Interviewer: The target is the RNA-binding protein KhpA from Staphylococcaceae: MEKLIQTIIVPLVDYPENINISKDEQDSSITFSIDVHEEDVGRIIGKKGRMIKAIRTIVSGSMNEHGKKVFVEVN

The starting antibody Fv, with its heavy (HC) and light (LC) chains each numbered sequentially, is: VH: EVQLVQSGAEVKKPGESLKISCKGSGYTFTRHFIGWVRQMPGKGLEWMGIIFPKYSITRYSPSFQGQVTISADKSITTAYLQWSSLKASDTAMYYCARGEQYDILRYWGQGTLVTVSS VL: DIVMTQTPLSSPVTLGQPASISCRSSQSLPLLADNYGLSWLQQRPGQPPRLLIYDSNKRASGVPDRFSGSGAGTDFTLKISRVEAEDVGVYYCMQGLELPNTFGGGTKVEIK

A model of the two together, with the target as the first chain:
Amino acid sequence: MEKLIQTIIVPLVDYPENINISKDEQDSSITFSIDVHEEDVGRIIGKKGRMIKAIRTIVSGSMNEHGKKVFVEVN
Amino acid sequence: EVQLVQSGAEVKKPGESLKISCKGSGYTFTRHFIGWVRQMPGKGLEWMGIIFPKYSITRYSPSFQGQVTISADKSITTAYLQWSSLKASDTAMYYCARGEQYDILRYWGQGTLVTVSS
Amino acid sequence: DIVMTQTPLSSPVTLGQPASISCRSSQSLPLLADNYGLSWLQQRPGQPPRLLIYDSNKRASGVPDRFSGSGAGTDFTLKISRVEAEDVGVYYCMQGLELPNTFGGGTKVEIK
């Protein structure tokens, strides 16, 4: 899953070497935290905040069968 | 517990500057956005803008772009709303709120009443 | 910008009777990872807004079960099954799909 998130966001950023994806798994949820270069944060949020919501949708759809609620956040 | 505590009520004259504050506690300040909401006397809620405090990334409603400045000082976990020159039409209640994923505004400050009159 | 339209503007209700508030969005609020991006806020007289419902139908912590939300797409409803005196106030819907986030115009619930 971390690789999928990285694959989605690599073409969106100017500094792909600064991408760091971390996972925090709890009993009923999994949170993926996206760290990127500060100059790339706006691109990950996207126009009107729509990019980060699209990323969340793709990731959550891919993990639907795990039985846990999936969260994706930008740090 | 998550708390947002705003600065006290202000009585100002047109043309004066003002900076009001919203101090967050009980959570990691840099992991959540803070939004500002205006409520004019007797009116509904208006979304003004947000700040993502880690790198001070702001997004404004078009109606408020260039009218106010949103900022934050993460060392004291405080967000700010600021006017360089107040107008009588700025008289309103101003709320801060902490956003969550999908822009849910779960936690609200108590409000700061700003009165601008001659 | 997404326009949120609430009806009615005012809802006078006899104590113990149901109330129903409608919110319509100018664009579909699609289901995004089990979230519709639609919230309901309550503002009691003289108080800040308070989150009641998020994701169209999920109650926030501490919200009584007489409050329920429903709806999808462009059409959303907040219901109070039995109105109590403490439910007096103004109710707002809000979309969280895109920035700027936008509120409905509000519905005043009052006891008649």
């Amino acid at each position: 899953m971390e690789k999928l998130i990285q694959t989605i966001i690599v073409p969106l950023v100017d500094y792909p070497e600064n991408i760091n994806i971390s996972k925090d798994e709890q009993d009923s949820s999994i949170t993926f935290s996206i760290d990127v270069h500060e100059e790339d944060v706006g691109r990950i949020i996207g126009k009107k905040g729509r990019m980060i919501k699209a990323i969340r949708t793709i990731v959550s759809g891919s993990m639907n069968e795990h039985g846990k609620k999936v969260f994706v956040e930008v740090n | 517990e998550v708390q947002l505590v705003q600065s006290g009520a202000e009585v100002k004259k047109p043309g004066e500057s003002l900076k009001i504050s919203c101090k967050g506690s009980g959570y990691t300040f840099t992991r959540h956005f803070i939004g500002w909401v205006r409520q004019m006397p007797g009116k509904g809620l208006e979304w003004m803008g947000i700040i993502f405090p880690k790198y001070s990334i702001t997004r404004y409603s078009p109606s408020f772009q260039g009218q106010v400045t949103i900022s934050a000082d993460k060392s004291i976990t405080t967000a700010y709303l600021q006017w360089s020159s107040l107008k009588a039409s700025d008289t309103a209640m101003y709320y801060c709120a902490r956003g969550e994923q999908y822009d849910i505004l779960r936690y609200w400050g108590q409000g700061t009443l700003v009165t601008v009159s001659s | 910008d997404i326009v949120m339209t609430q009806t009615p503007l005012s809802s006078p209700v006899t104590l113990g009777q149901p109330a129903s508030i409608s919110c319509r969005s100018s664009q579909s609020l699609p289901l995004l990872a089990d979230n519709y991006g639609l919230s309901w806020l309550q503002q009691r007289p003289g108080q800040p807004p308070r989150l009641l419902i998020y994701d169209s139908n999920k109650r926030a912590s501490g919200v009584p079960d007489r409050f329920s939300g429903s709806g999808a797409g462009t059409d959303f409803t907040l219901k109070i099954s039995r109105v109590e005196a403490e439910d007096v106030g103004v109710y707002y819907c809000m979309q969280g799909l895109e920035l700027p986030n936008t509120f409905g115009g509000g519905t005043k619930v009052e006891i008649k």

Designer: All structures and binding effects here are computed predictions, not laboratory measurements.

Interviewer: What does the first trial, LC L32→T/E98→Q, do?

Designer: The start has no reliable pose, so neither old residue has known contacts. Predicted binding is weaker. The variant's placement is also uncertain, leaving no structural explanation.

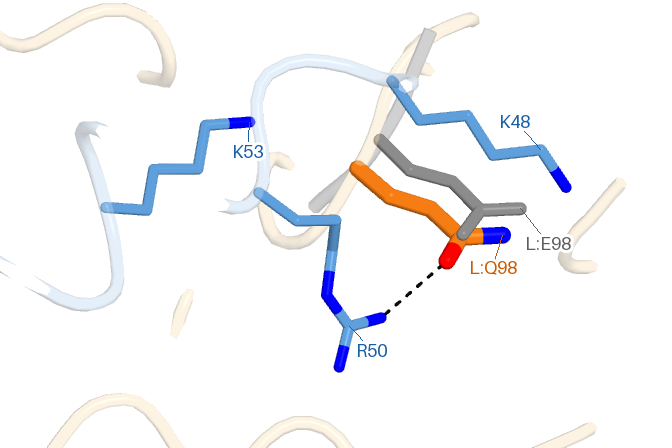
LC E98→Q near target K48, R50 and K53, with the old side chain gray, the new one orange and target residues blue. These views use one predicted model apiece and draw its polar contacts as dashes; the text goes by what most predictions agree on, which may be fewer bonds.

Interviewer: And HC Q101→N with LC L99→D?

Designer: Again the old contacts are unknown. The pair weakens predicted binding, with no trustworthy pose to show why.

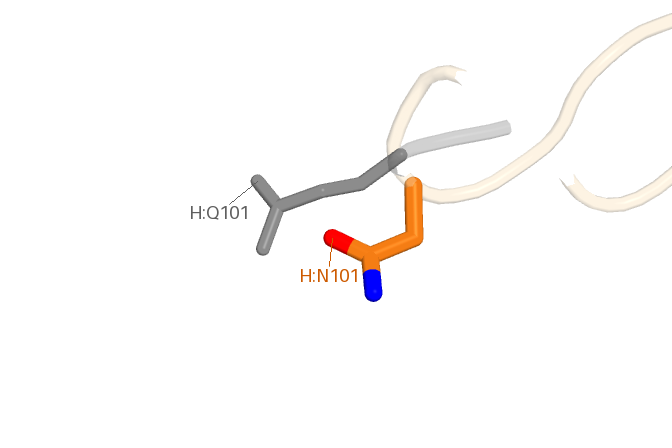
HC Q101→N, with the old binder laid onto the new pose and no target residue close enough to draw.

Interviewer: What about HC R31→E/Y55→T?

Designer: Neither residue can be placed against the target. Predicted binding comes out weaker and the pose stays unresolved, so the start remains the parent, the best design so far.

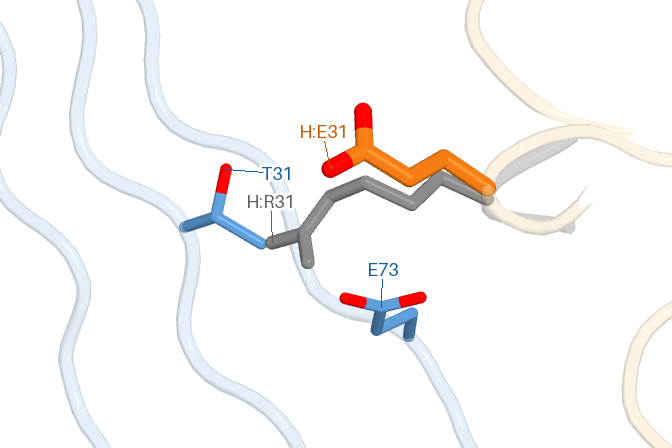
HC R31→E near target T31 and E73, with the old binder laid onto the new pose.

Interviewer: What happens with LC G37→Y alone?

Designer: This CDR-L1 glycine has no assignable partner. Predicted binding is stronger, and the swap is kept. The antibody now adopts a defined pose, with the tyrosine against target K53. The ring probably supplies a packing surface that glycine lacks.

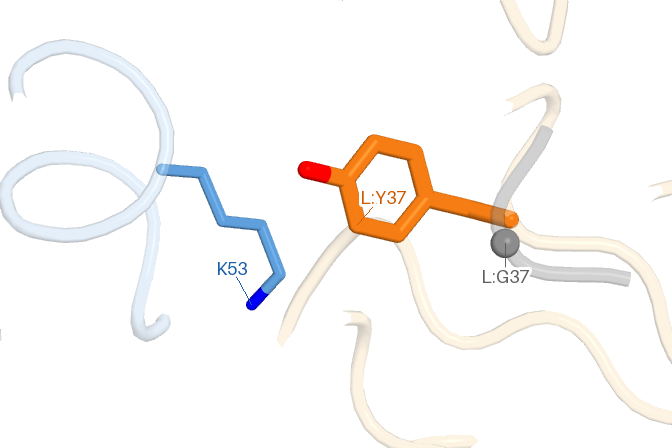
LC G37→Y beside target K53.

Interviewer: On that parent, how does HC R59→N with LC L99→D fare?

Designer: HC R59, in CDR-H2, hydrogen-bonds to the backbone of target G42 and G46. LC L99, in CDR-L3, rests on target K48 and G49 and bonds backbone to backbone with K48. Predicted binding is far weaker, and the pose becomes uncertain. Asparagine may be too short to replace the arginine, though this trial cannot separate the swaps.

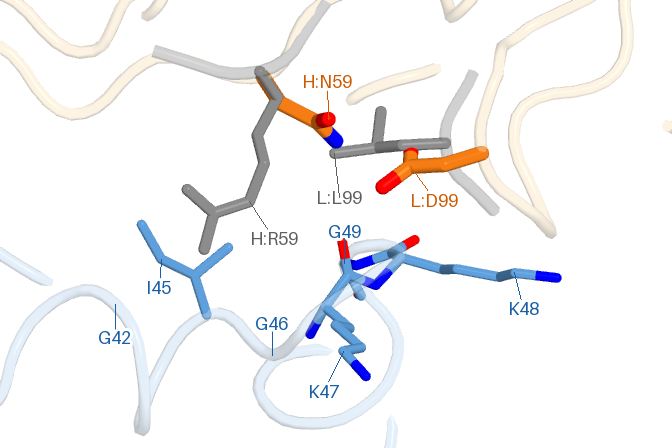
LC L99→D and HC R59→N laid onto the parent's pose, near target G42, G46, K48 and G49.

Interviewer: Suppose the pair is LC K58→D/L99→D instead?

Designer: LC K58, in CDR-L2, has no lasting contact, while L99 sits as before. This time predicted binding is stronger, and both swaps carry forward. The pose shifts, LC D58 forms a salt bridge with target K69, and LC D99 keeps the backbone bond to target K48. Acids plausibly suit these lysines, which also makes HC R59→N the likelier cause of the previous loss.

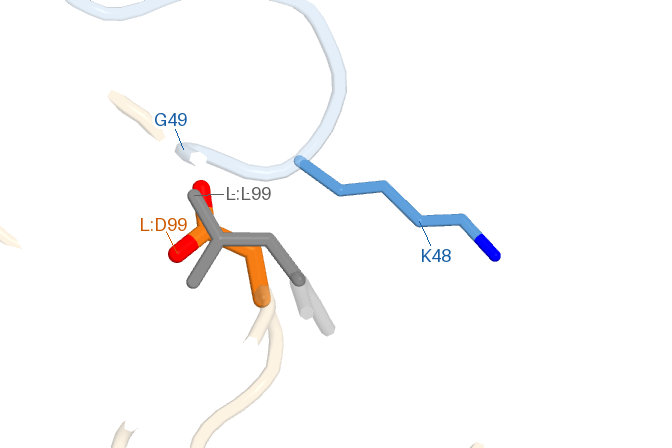
LC L99→D beside target K48 and G49.

Interviewer: How about HC F33→W with LC L32→N?

Designer: HC F33, in CDR-H1, lies against target I45, and LC L32, in CDR-L1, against target T57. Predicted binding is essentially unchanged, so the parent stays. Both replacements keep those partners, which may explain the tie, although LC L31 now also reaches target T57.

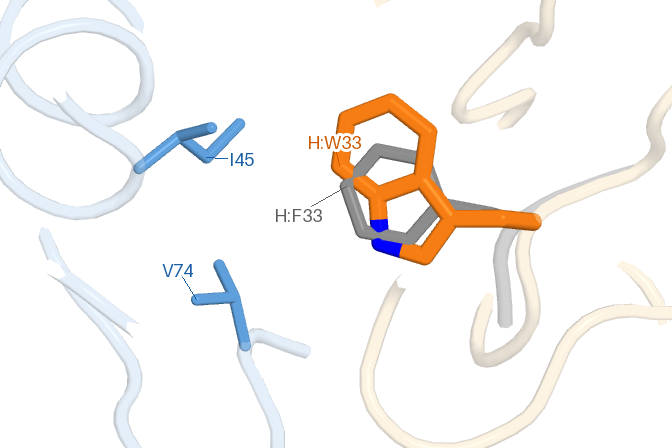
HC F33→W near target I45 and V74.

Interviewer: What comes of HC E100→Q with LC Y37→A?

Designer: HC E100, in CDR-H3, sits near the like charge of target E73. LC Y37 packs against target K53 and R56, and hydrogen-bonds to T57 and the K53 backbone. Predicted binding is much weaker, with no dependable pose left. Losing the ring and hydroxyl is the likelier cause, given what tyrosine achieves over glycine, but the HC swap may contribute.

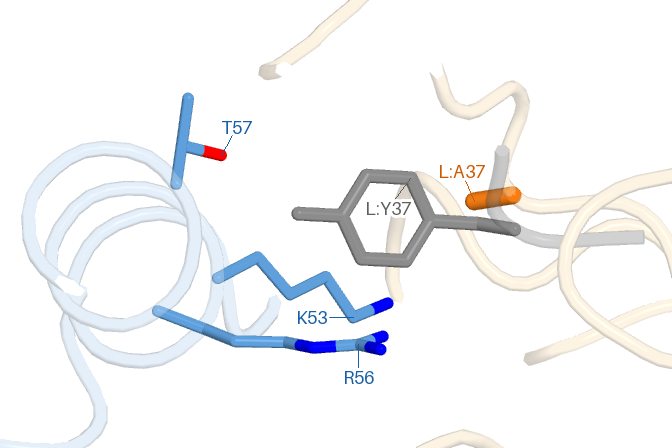
LC Y37→A beside target K53, R56 and T57.

Interviewer: And HC R106→L by itself?

Designer: That CDR-H3 arginine only grazes target F71. With leucine, predicted binding is weaker. The new side chain makes no consistent contact, while LC Y54 picks up target K69. These small changes don't explain the loss.

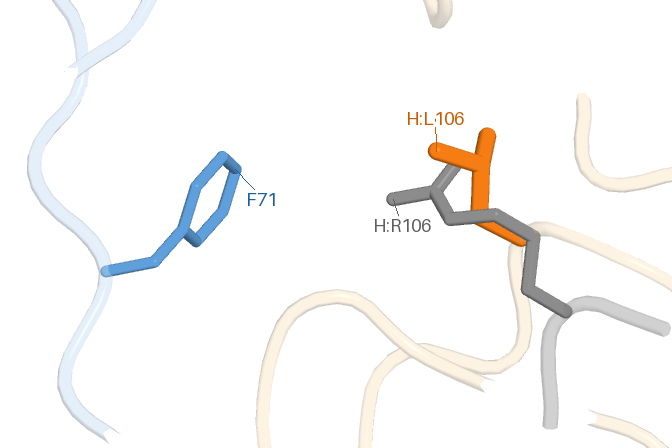
HC R106→L near target F71.

Interviewer: What does HC R31→G with LC D58→K do?

Designer: HC R31, in CDR-H1, leans on target N75, and LC D58 has its salt bridge to target K69. Predicted binding becomes far weaker. The glycine just brushes target E73 and the lysine hardly meets K69. HC K54 and Y55 take over contact with target N75, but HC R59 loses its bond to target G42. Replacing a salt bridge with like charges probably hurts, though neither swap is isolated.

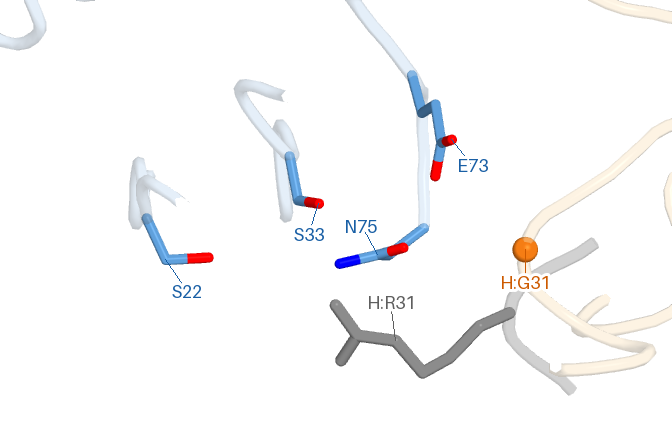
HC R31→G near target S22, S33, E73 and N75.

Interviewer: Next, HC E100→R with LC G96→E?

Designer: HC E100 is close to target E73, and the backbone of LC G96, in CDR-L3, bonds to target K53. The result is much weaker predicted binding. Yet the arginine bridges to target E73, bonds to T31 and packs against F71, and LC E96 keeps the backbone bond. The cost may lie elsewhere: HC Q101 and LC Y54 both leave target F71, and HC R59 lets go of target G42.

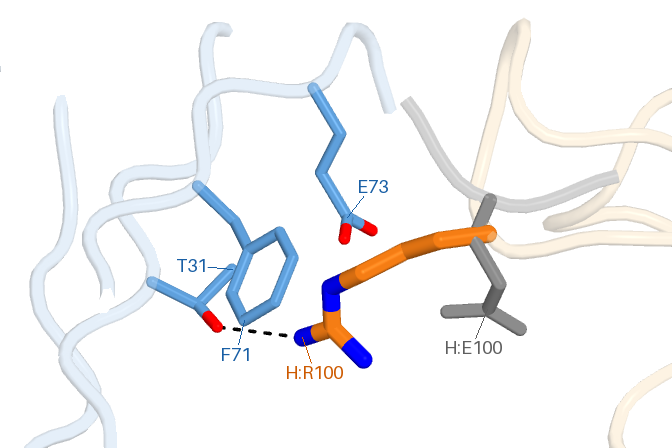
HC E100→R beside target T31, F71 and E73.

Interviewer: What about the single swap LC D99→Q?

Designer: The aspartate rests against target K48, their backbones hydrogen-bonded. Predicted binding is far weaker, and the antibody can no longer be placed reliably. Negative charge near that lysine may help, but leucine here also supports a pose in an earlier parent, so charge is at most a partial explanation.

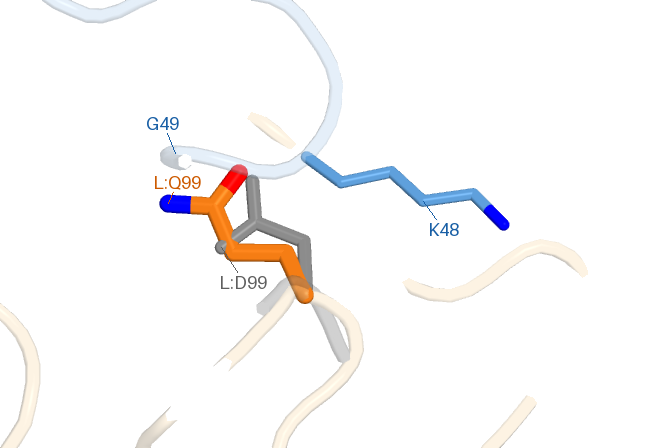
LC D99→Q near target K48 and G49.

Interviewer: And HC Y102→V with LC N35→Y?

Designer: HC Y102, in CDR-H3, covers target I45, G49 and I52, while LC N35, in CDR-L1, skims target R56, T57 and S60. This pair gives weaker predicted binding. Valine touches target I52 and K53, and the new tyrosine meets R56 and F71. Meanwhile LC Y37 loses its bond to target K53, and LC Y54 leaves target F71. Either reduced hydrophobic cover or crowding by the new ring could be responsible.

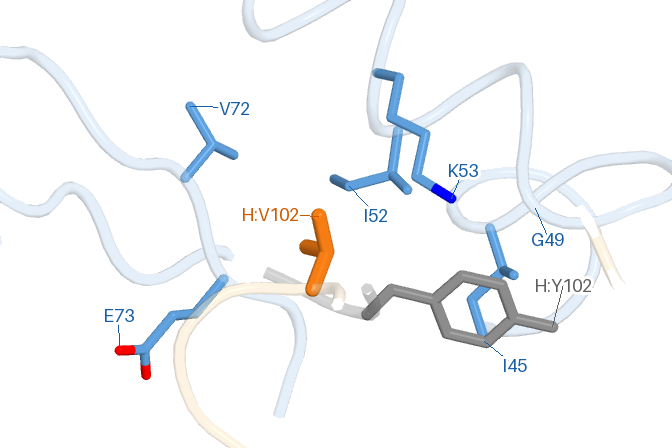
HC Y102→V among target I45, G49, I52 and K53.

Interviewer: How does HC Y55→H with LC G96→N turn out?

Designer: HC Y55, in CDR-H2, lies on target E38 and V41, and LC G96 has its backbone bond to target K53. Predicted binding is far stronger, making this the parent. The histidine hydrogen-bonds to target E38, and LC N96 keeps the bond to K53, though LC L97 loses its own. HC Q101 gains bonds to target E73, and HC D103 a salt bridge with target K53. Better seating of CDR-H3 may explain the gain, but neither swap can take sole credit.

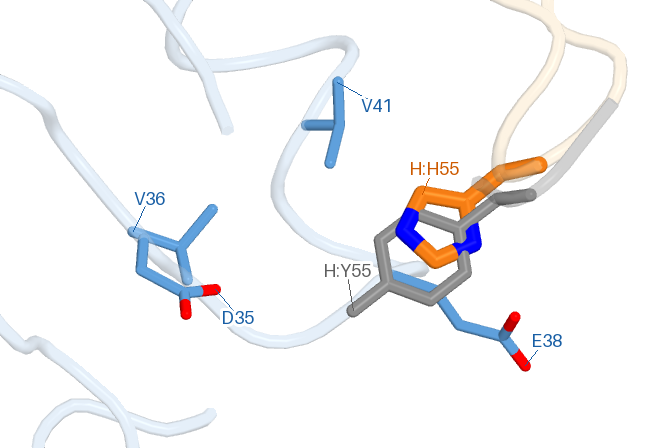
HC Y55→H near target D35, V36, E38 and V41.

Interviewer: What happens with HC H55→Y and LC L97→E?

Designer: HC H55 bonds to target E38, and LC L97, in CDR-L3, rests on target R50. Predicted binding is stronger, and both swaps are kept. The tyrosine again covers target E38 and V41, while the glutamate only brushes K48 and K53, perhaps helping through longer-range attraction. HC Q101 and LC Y37 gain contact with target R56, although Q101 gives up a bond to target E73. Histidine thus looks dispensable, hinting that LC N96 matters in the previous gain.

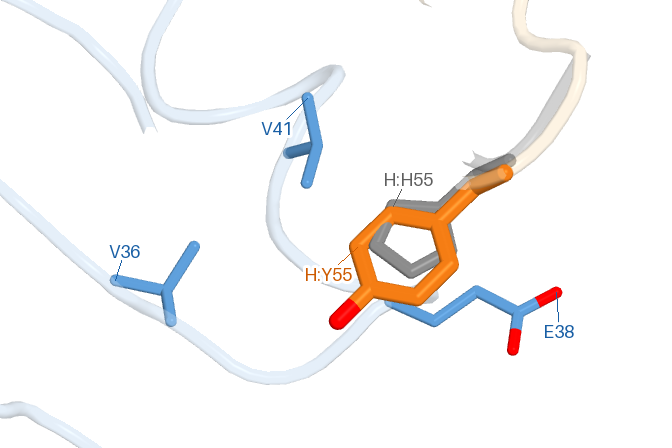
HC H55→Y near target V36, E38 and V41.

Interviewer: Which design is best overall?

Designer: That one, carrying LC G37→Y/K58→D/G96→N/L97→E/L99→D with the starting HC. Its predicted binding is far stronger than the start's, with a confidently modelled interface. Its sequence is: VH: EVQLVQSGAEVKKPGESLKISCKGSGYTFTRHFIGWVRQMPGKGLEWMGIIFPKYSITRYSPSFQGQVTISADKSITTAYLQWSSLKASDTAMYYCARGEQYDILRYWGQGTLVTVSS VL: DIVMTQTPLSSPVTLGQPASISCRSSQSLPLLADNYYLSWLQQRPGQPPRLLIYDSNDRASGVPDRFSGSGAGTDFTLKISRVEAEDVGVYYCMQNEEDPNTFGGGTKVEIK

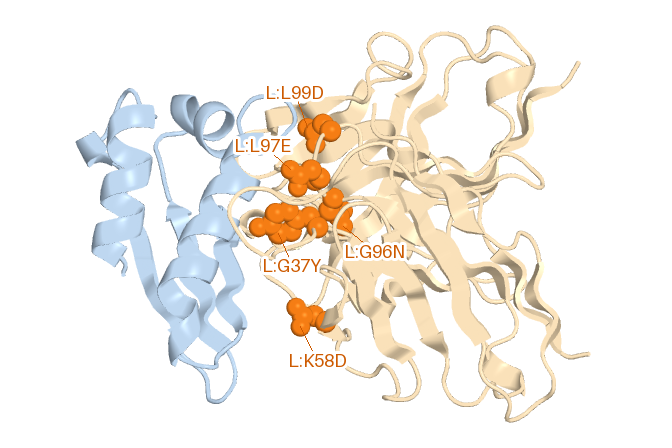
The whole final complex, with the target pale blue, the binder pale orange and side chains that differ from the start as orange spheres.

Interviewer: So what does this target want from a binder?

Designer: The predictions favor tyrosine at LC 37, against the target helix bearing K53, R56 and T57, and aspartate over glutamine at LC 99, beside target K48. Single swaps support both. They also favor acids facing the target's basic residues: LC D55 and D58 at K69, LC E98 at R50 and HC D103 at K53, with LC N96 and E97 nearby. That evidence comes from contacts and paired swaps, so it is less direct.

The same caution applies to the aromatic HC F33 and Y102 over target I45, HC F52 and Y55 over target V41, and the long HC R59 reaching the backbone of target G42 and G46.

The predictions disfavor leucine at HC 106, along with variants that shrink LC Y37, HC R59 or HC Y102, or return lysine to LC 58. Even a new salt bridge, as at target E73, need not strengthen predicted binding when established contacts are lost alongside it.